The target is an Imm50 family immunity protein from Streptomyces. The site of interest consists of two strands, their adjoining loops and a stretch near the C-terminus that includes a short helix.

Target sequence: MPADIALALQPANPQQLTDLYGHFPRYDRLRIRSVNASPYGPTLTLRIDLPEFPAEPPEEWAAAECDTLQCHFQFQAVENLALSRWEPPAEARFNAWSVSRLATEVRVMGTGIALSFQTHPQFLIRHISACRAAADEPEHHHLSRLDTKLHGTSEPATTTETFYAR

The starting design is a minibinder of 73 residues: RAAITARYDAARNEVTVRFTRPVPADLDFRFEPATPDRDGATVGLLLDGLDEPVEVDVPPDGEVEIDPEELRR

Computed backbone of the complex, before any changes:
């Protein structure tokens, strides 16, 4: 992953992903599942699939034959939000560069997405889960052990599409 | 006081959604660009508390203001 992206934009809470991967996974390429904007912050939340699955996954995930790790990236203090081309799920290159000490420009660009915004240099990772990607049916998501402790073993509410059933 | 604007660039067949001030409610959004059978593009907004998207049409090379409070019924 380009070092300039990591310098411009860092997770505030990297530990859950670092524990799963043995290092923090790359985020310069992502599959974008949904985009949610909120006035509280204001924030922008991307539900995303990471480009790689953990090499040593939890036993439950391995037994369920999970191949995809999904989470939310929640960005804070979002300004200048613009979204063009939106055909989810969308494969995208994720680029970031510093505008000032407290502001980072983000561009998420692919065939099915063109998204830009300015944000605080730190983002939050939420709602980590694993699934087996299936073309013909709704995905079933398995929560992380921390999220299982907080939410039980059922599918997380955040895996349901908020626009048009998929 | 619209929180959202949507602009359709017909030459590029692109809709750009911009947030002009803090949005008063949580929104999920999606948009569908124009097709040969349709002159403009459609922005679908899922407002907090509704089960289905509210769809707003954006004319070619046009810009519309979207007020989430007015879209709720």
């Amino acid at each position: 992953m380009p070092a300039d992206i990591a310098l411009a934009l860092q997770p505030a809470n990297p530990q859950q992903l670092t524990d799963l991967y043995g290092h923090f996974p790359r985020y310069d390429r992502l599959r974008i599942r949904s985009v949610n904007a909120s006035p509280y912050g204001p924030t922008l939340t991307l539900r995303i699939d990471l480009p790689e699955f953990p090499a040593e996954p939890p036993e439950e995930w391995a037994a369920a034959e999970c191949d995809t790790l999904q989470c939310h990236f929640q960005f804070q203090a979002v300004e200048n939000l613009a979204l063009s081309r939106w055909e989810p799920p969308a494969e995208a290159r994720f680029n970031a560069w510093s505008v000032s000490r407290l502001a980072t420009e983000v561009r998420v660009m692919g065939t099915g997405i063109a998204l830009s915004f300015q944000t605080h240099p730190q983002f939050l990772i939420r709602h980590i889960s694993a699934c087996r990607a299936a073309a013909d049916e709704p995905e079933h998501h398995h929560l992380s052990r921390l999220d299982t402790k907080l939410h039980g073993t059922s599918e997380p509410a955040t895996t349901t599409e908020t626009f048009y059933a998929r | 006081r619209a929180a959202i604007t949507a602009r359709y660039d017909a030459a590029r067949n692109e809709v750009t959604v911009r947030f002009t001030r803090p949005v008063p409610a949580d929104l999920d959004f999606r948009f569908e660009p124009a097709t040969p059978d349709r002159d403009g593009a459609t922005v679908g907004l899922l407002l907090d508390g509704l089960d289905e998207p509210v769809e707003v049409d954006v004319p070619p090379d046009g810009e519309v203001e979207i007020d989430p409070e007015e879209l709720r019924r």

At the outset, the binder's second strand runs along target residues L81 to R85, and its third strand lies against target V35 to A37. Its fourth strand reaches target T162 in the short helix. All structures and outcomes described here are computed, with designs judged by their predicted interfaces and never by experiment. Each step makes substitutions in the running best and is compared with it. Residues belong to the binder unless identified as the target's.

Step 1 is F19M/D26S. In the second strand, F19 rests against target L81, while the loop residue D26 hydrogen-bonds to target S38. The variant is predicted to bind more tightly and becomes the running best. M19 contacts target A37 as well as L81 and pairs its backbone with the latter. S26 keeps the hydrogen bond to target S38 and also packs against it, and the F29 backbone gains a bond to target W86. A flexible methionine may let the strands settle together more closely than a rigid ring does, although either substitution could account for the gain.

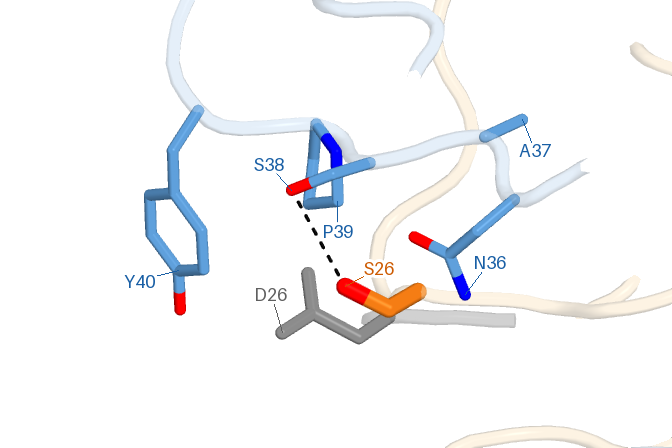
D26S is shown near target N36, S38 and P39, with the old side chain in gray, the new one in orange and target residues in blue. Each close-up shows one of several predicted models, with close polar atoms joined by dashes; the description keeps to bonds found in a majority of the models.

Step 2, A25T/S26Y, alters the loop before the third strand. A25 grazes target A37 and P39, and S26 sits against target S38, sharing a hydrogen bond with it. The pair is predicted to be deleterious and is dropped. No reliable bound arrangement emerges, so new contacts cannot be assigned. One possibility is that tyrosine is too bulky for the space that serine occupies.

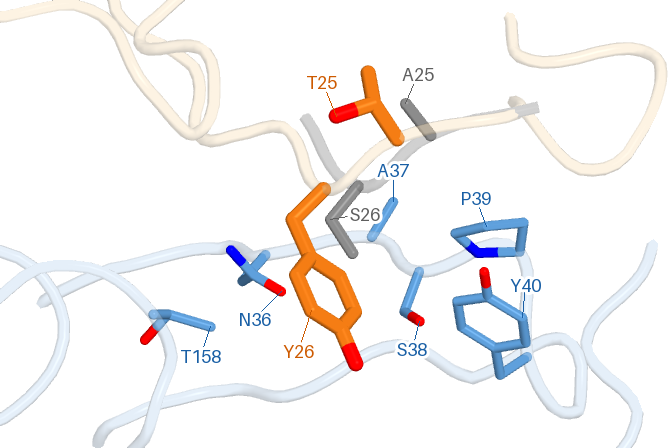
S26Y and A25T are shown with target N36 to Y40 and T158.

Step 3 introduces M19D/D28F/E32A. M19 lies against target A37 and L81. In the third strand, D28 hydrogen-bonds to target N36 and T162 and touches target F163, whereas E32 has no lasting partner. This design is expected to be a far weaker binder and is set aside. It cannot be placed on the target with confidence. Putting a charge on a nonpolar patch and removing a hydrogen-bonding carboxylate are both plausible causes.

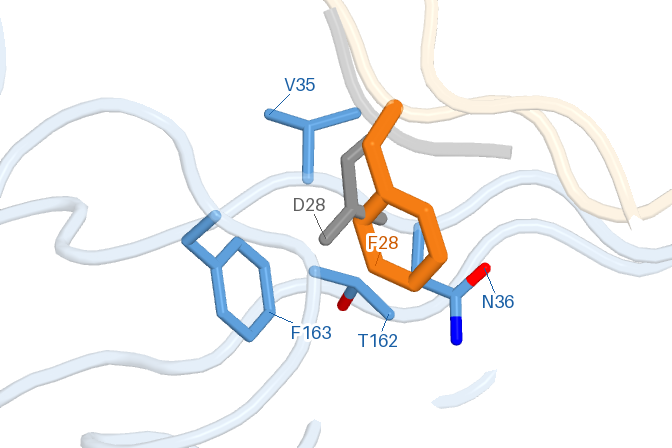
D28F is shown beside target V35, N36, T162 and F163.

Step 4 makes V17S/R18S in the second strand, where V17 pairs its backbone with target L83 and R18 leans on target A82. The result is far inferior by the score, and the running best stands. The modelled complex is too uncertain to yield contacts. Serine can make the same backbone bonds, but it favors strands less than valine does and offers little packing surface, so the pairing strand may be destabilized.

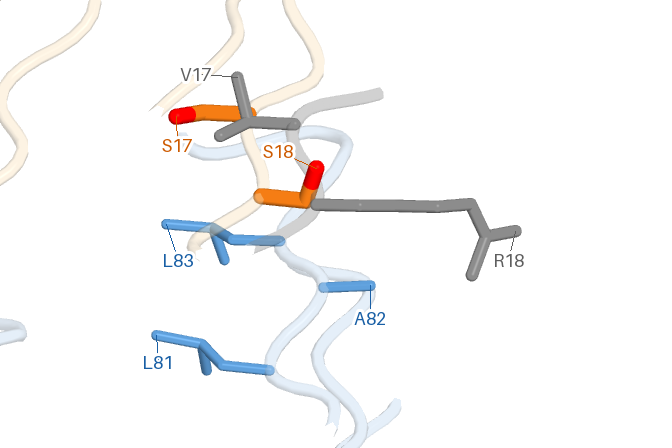
V17S and R18S are shown opposite target L81, A82 and L83.

Step 5 combines A25T/R30E. A25 lightly contacts target A37 and P39, and R30, in the third strand, lies against target F163 and Y164. The combination is predicted to be beneficial and is carried forward. T25 remains as peripheral as the alanine was, and E30 only brushes target W86. The L27 backbone gains a hydrogen bond to target N36, while D28 loses its bond to target T162. These contacts do not clearly explain the gain. They do come with threonine at position 25, which suggests that tyrosine was the liability in step 2.

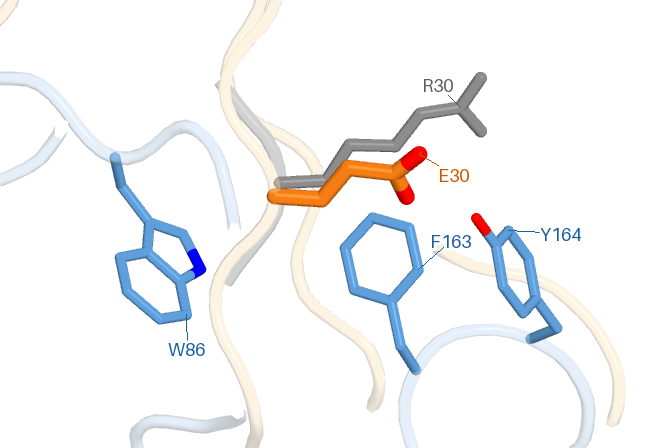
R30E is shown with target W86, F163 and Y164.

Step 6 is V23G/F29V/E30K. The loop residue V23 skims target A37 and P39, F29 packs against target L83 and bonds through its backbone to target W86, and E30 just reaches that tryptophan. The variant is predicted to bind more weakly and is not kept. The binder shifts: V29 still meets target L83 but makes its backbone bond to target Y164, K30 settles on target F163 and Y164, and G23 stays marginal. Some other contacts form, but T16, S26 and L27 lose hydrogen bonds to target S84, S38 and N36, respectively. Smaller nonpolar side chains, the charge reversal or both may loosen the original seating.

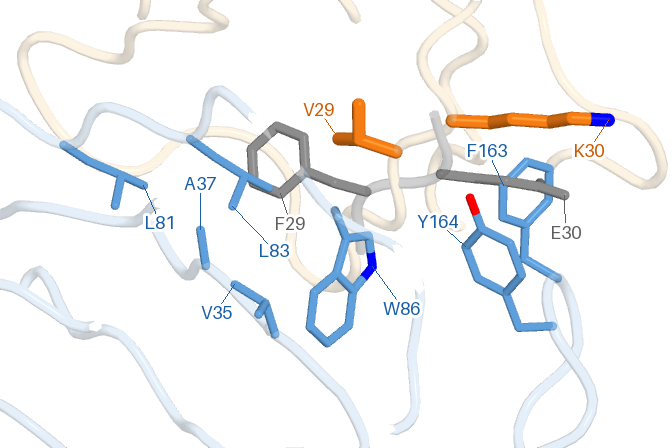
F29V and E30K are shown among target V35, L83, W86, F163 and Y164.

Step 7 applies V15P/G40T/E55D. V15, in the second strand, makes only glancing contact with target L83 to R85. Neither G40 in a loop nor E55 in the fifth strand touches the target consistently. The design is superior by the score and becomes the running best. P15 forms a backbone hydrogen bond with target R85, while T40 and D55 remain outside the interface. Elsewhere, the F29 backbone bonds to target R166, and L46 packs against target T162. Proline cannot donate a backbone hydrogen bond, but its rigidity may position its carbonyl to accept one. Indirect contributions from the other two substitutions cannot be excluded.

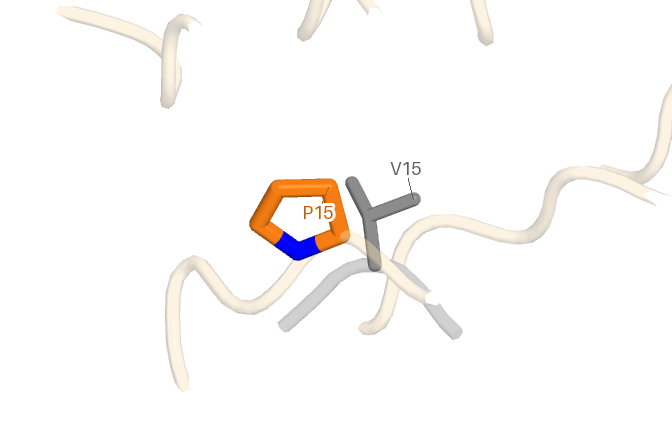
V15P is shown on its own, with no target residue near enough to be drawn.

Step 8 places L27P/E30R/F31L in the third strand. The L27 backbone bonds to target N36 and A37, E30 now forms a salt bridge with target R166, and F31 nestles against target L83, S84 and W86. The set is predicted to be very harmful and is discarded. In a shifted complex, P27 merely grazes target V35 and N36, R30 finds no steady partner, and L31 contacts target L83 to R85 but no longer packs against the tryptophan. S26 also leaves target S38. Proline probably disrupts strand pairing here by removing the backbone NH, and arginine would be expected to repel target R166.

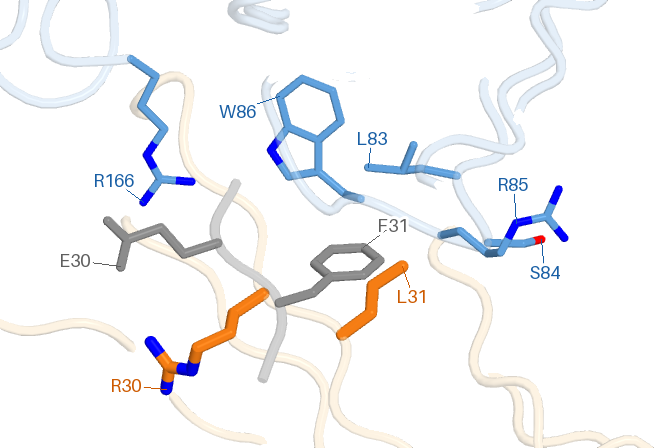
F31L and E30R are shown with target L83 to W86 and R166.

Step 9 is V23D/L46I. V23 lies at the edge of target P39, and L46, in the fourth strand, rests on target T162. The variant is predicted to bind much more weakly, leaving the running best unchanged. D23 stays peripheral, and I46 only skims target T162 and R166. The hydrogen bonds from S26 to target S38 and from F29 to target R166 disappear. Isoleucine, which branches closer to the backbone, may reach the helix less well, and aspartate may be costly to shield from water beside target A37 and P39.

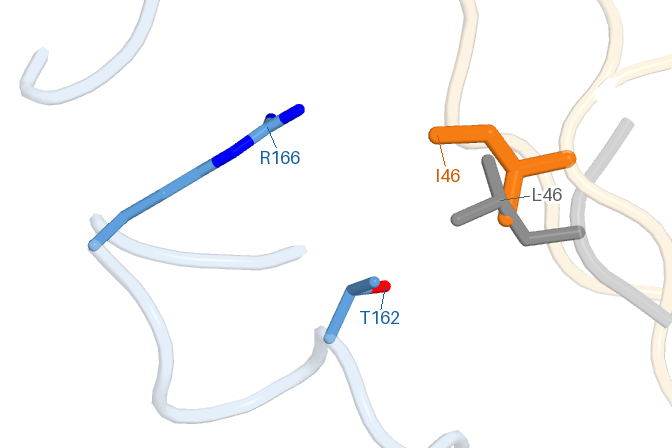
L46I is shown next to target T162 and R166.

Step 10, M19F/T25A/S26D, restores three starting residues. M19 packs against target A37 and L81, T25 brushes target A37 and P39, and S26 bonds to target S38. The reversion is predicted to be strongly deleterious and is not adopted. F19 retains its packing and backbone bond with target L81 but gives up target A37, and A25 remains marginal. D26 instead bonds to target N36, T160, T162 and the backbone of F163, while T16, L27 and F29 lose bonds to target S84, N36 and R166. The aspartate's new bonds may therefore come at the expense of those along the strands. Because phenylalanine also pairs with target L81 here, that backbone bond does not require methionine.

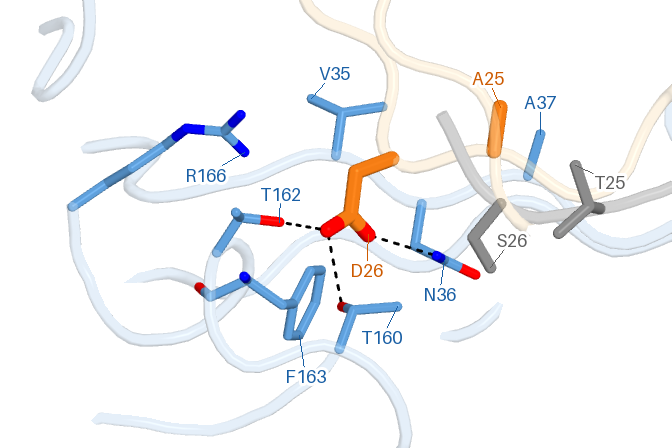
S26D and T25A are shown near target N36, T160, T162 and F163, with the old binder laid onto the new pose.

Step 11 tests V23E/L46M, where V23 has slight contact with target P39 and L46 packs against target T162. The design is far inferior by the score and is dropped. E23 gains nothing, M46 moves onto target F163, and the F29 backbone loses its bond to target R166. Together with step 9, this suggests that leucine's shape matters at position 46, that an acid is unwelcome at position 23, or both. The two positions change together each time, so their effects cannot be separated.

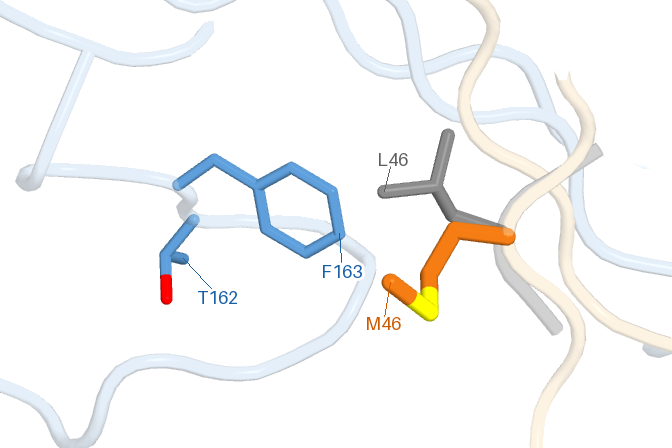
L46M is shown beside target T162 and F163.

Step 12 pairs R18L/L46E, replacing side chains that rest on target A82 and T162, respectively. A much weaker binder is expected, and neither substitution is retained. The binder moves, leaving L18 in faint contact with target L81 and A82, and E46 with target F163. F29 gains packing against target A37 but loses its bond to target R166. The E14 salt bridge to target R85 and the T16 bond to target S84 also break. Arginine's long side chain and leucine's nonpolar surface may both help hold the binder in position.

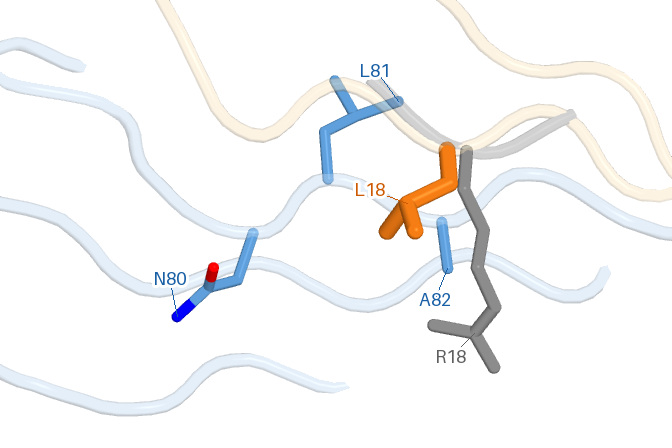
R18L is shown opposite target N80, L81 and A82.

Step 13 introduces T25H/E30K/F31E. T25 grazes target A37 and P39, E30 pairs with target R166, and F31 covers target L83, S84 and W86. These substitutions are predicted to be highly harmful and are rejected. H25 remains peripheral, K30 only brushes target W86 and R166, and E31 lies against target P88 instead of the former patch. The likely costs are the lost salt bridge and the replacement of a well-packed ring by a charge.

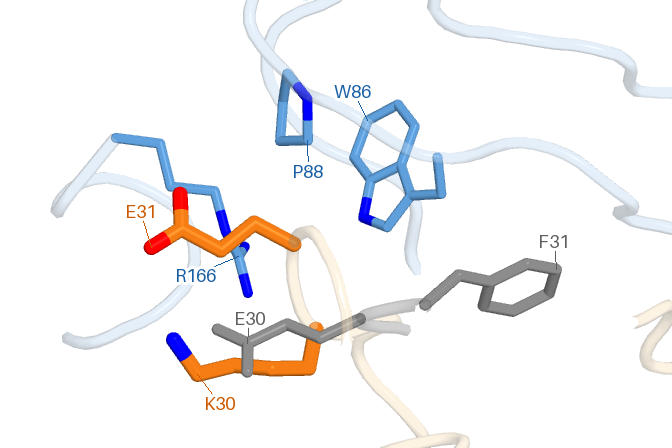
F31E and E30K are shown with target W86, P88 and R166, with the old binder laid onto the new pose.

Step 14 is R18Q/D28P/F31N. R18 contacts target A82, D28 hydrogen-bonds to target N36 and T160, and F31 sits against target L83, S84 and W86. The variant is predicted to bind far more weakly and is set aside. Its placement is too uncertain for contacts to be read. Proline may distort the third strand while removing the aspartate's bonds, and asparagine is probably a poor replacement for an aromatic surface.

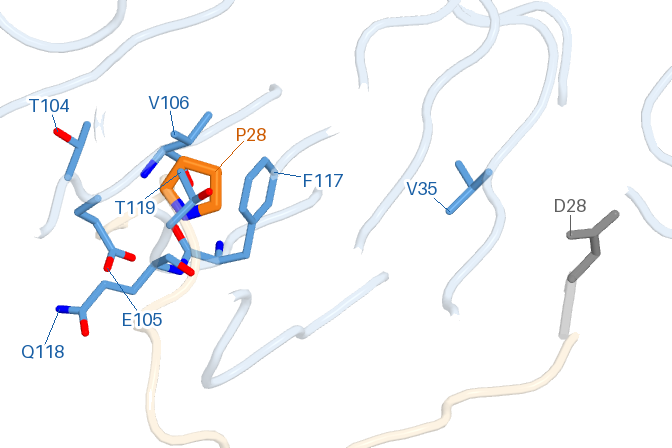
D28P is shown with target V35, T104 to V106 and F117 to T119, with the variant laid onto the earlier design's pose.

Step 15 makes V17D/L27K/F31V. V17 and L27 pair their backbones with target L83 and A37, respectively, and F31 occupies the patch around target L83 and W86. The combination is predicted to be severely deleterious, so the running best is retained. No dependable complex is obtained. Charges at positions 17 and 27 may disturb the nonpolar packing that supports both pairing strands, and valine may be too short to stand in for phenylalanine.

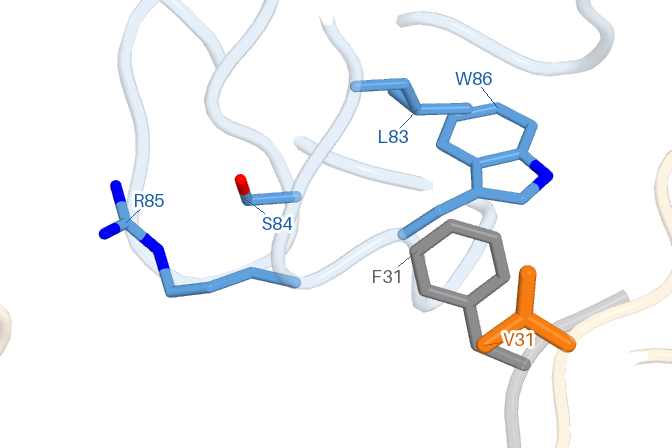
F31V is shown near target L83 to W86, with the variant laid onto the earlier design's pose.

Step 16 applies D28K/F31L. D28 bonds to target N36 and T160, and F31 packs against target L83, S84 and W86. The design is expected to be a far weaker binder and is discarded. It has no well-defined position on the target. Lysine cannot accept hydrogen bonds as aspartate does, and it brings positive charge toward target R166, which may explain the loss. Every replacement of F31 so far accompanies a large decline, suggesting that the ring matters, although none is tested alone.

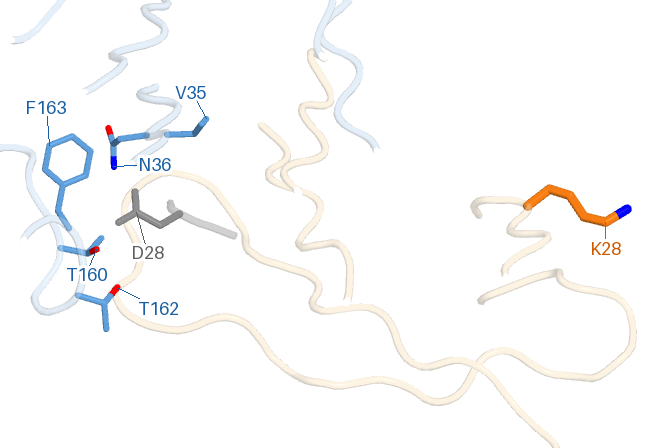
D28K is shown with target N36, T160, T162 and F163, with the variant laid onto the earlier design's pose.

Step 17 combines I4L/L27I/D37E. L27 bonds through its backbone to target N36 and A37, while I4 in the first strand and D37 in a loop have no regular target contact. The set is predicted to be helpful and becomes the running best. I27 preserves the backbone bonds, and L4 and E37 stay off the interface. V23 now packs against target A37 and S38, S26 trades target S38 for a bond to target N36, and M19 releases target A37. Isoleucine's preference for strands may steady the pairing segment, but the contact changes are mixed and no single substitution can be credited.

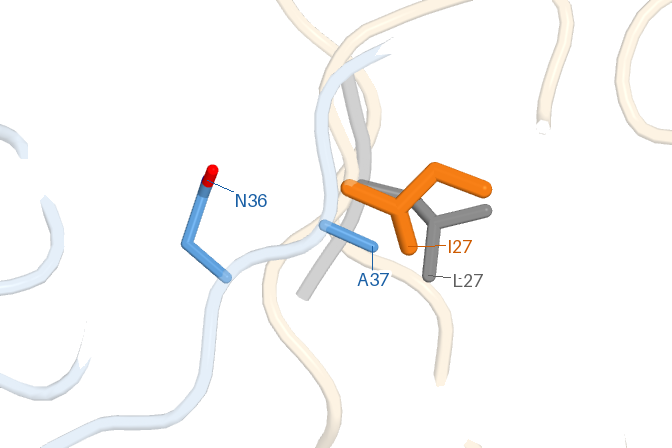
L27I is shown alongside target N36 and A37.

The design from step 17 is the best overall and is predicted to bind much more tightly than the start. It carries I4L/V15P/F19M/A25T/D26S/L27I/R30E/D37E/G40T/E55D.

Final sequence: RAALTARYDAARNEPTVRMTRPVPTSIDFEFEPATPERDTATVGLLLDGLDEPVDVDVPPDGEVEIDPEELRR

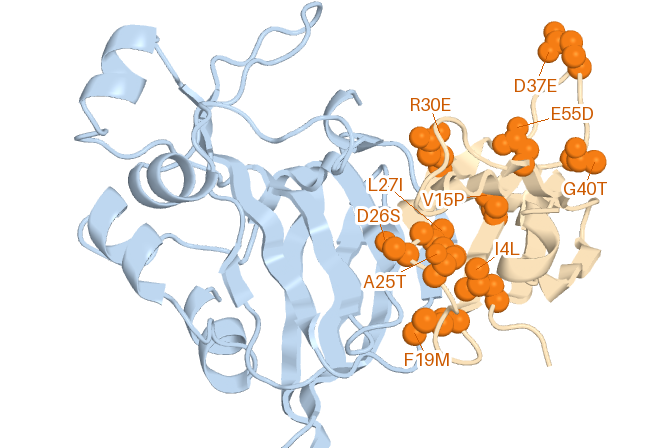
The whole final complex is shown with the target in pale blue, the binder in pale orange and the side chains that differ from the start as orange spheres.

For this target, the predictions favor a binder that pairs its backbone with both stretches of strand. P15, V17 and M19 bond to target R85, L83 and L81, while I27 and F29 bond to target A37 and V35. Nonpolar side chains are preferred at these positions, with methionine at 19 against target V78 and L81, and phenylalanine at 29 over target V35, A37 and L83. The favored packing also includes phenylalanine at 31 against target L83 and W86, leucine at 46 on target T162, and valine at 23. Around it, the predictions favor acids that meet the target's arginines: E14 for target R85, and D28 and E30 for target R166. Small hydroxyl-bearing residues suit positions 16 and 26, and R18 lies on target A82.

Because the substitutions come in groups, the liabilities are inferred. The predictions disfavor designs with positive charge at 28 or 30, charge at 17, 19, 23, 27, 31 or 46, smaller replacements for the aromatic rings at 29 and 31, and tyrosine or aspartate at 26. Proline is accommodated at 15, where its carbonyl can serve the pairing, but appears best avoided at 27 and 28 in the third strand.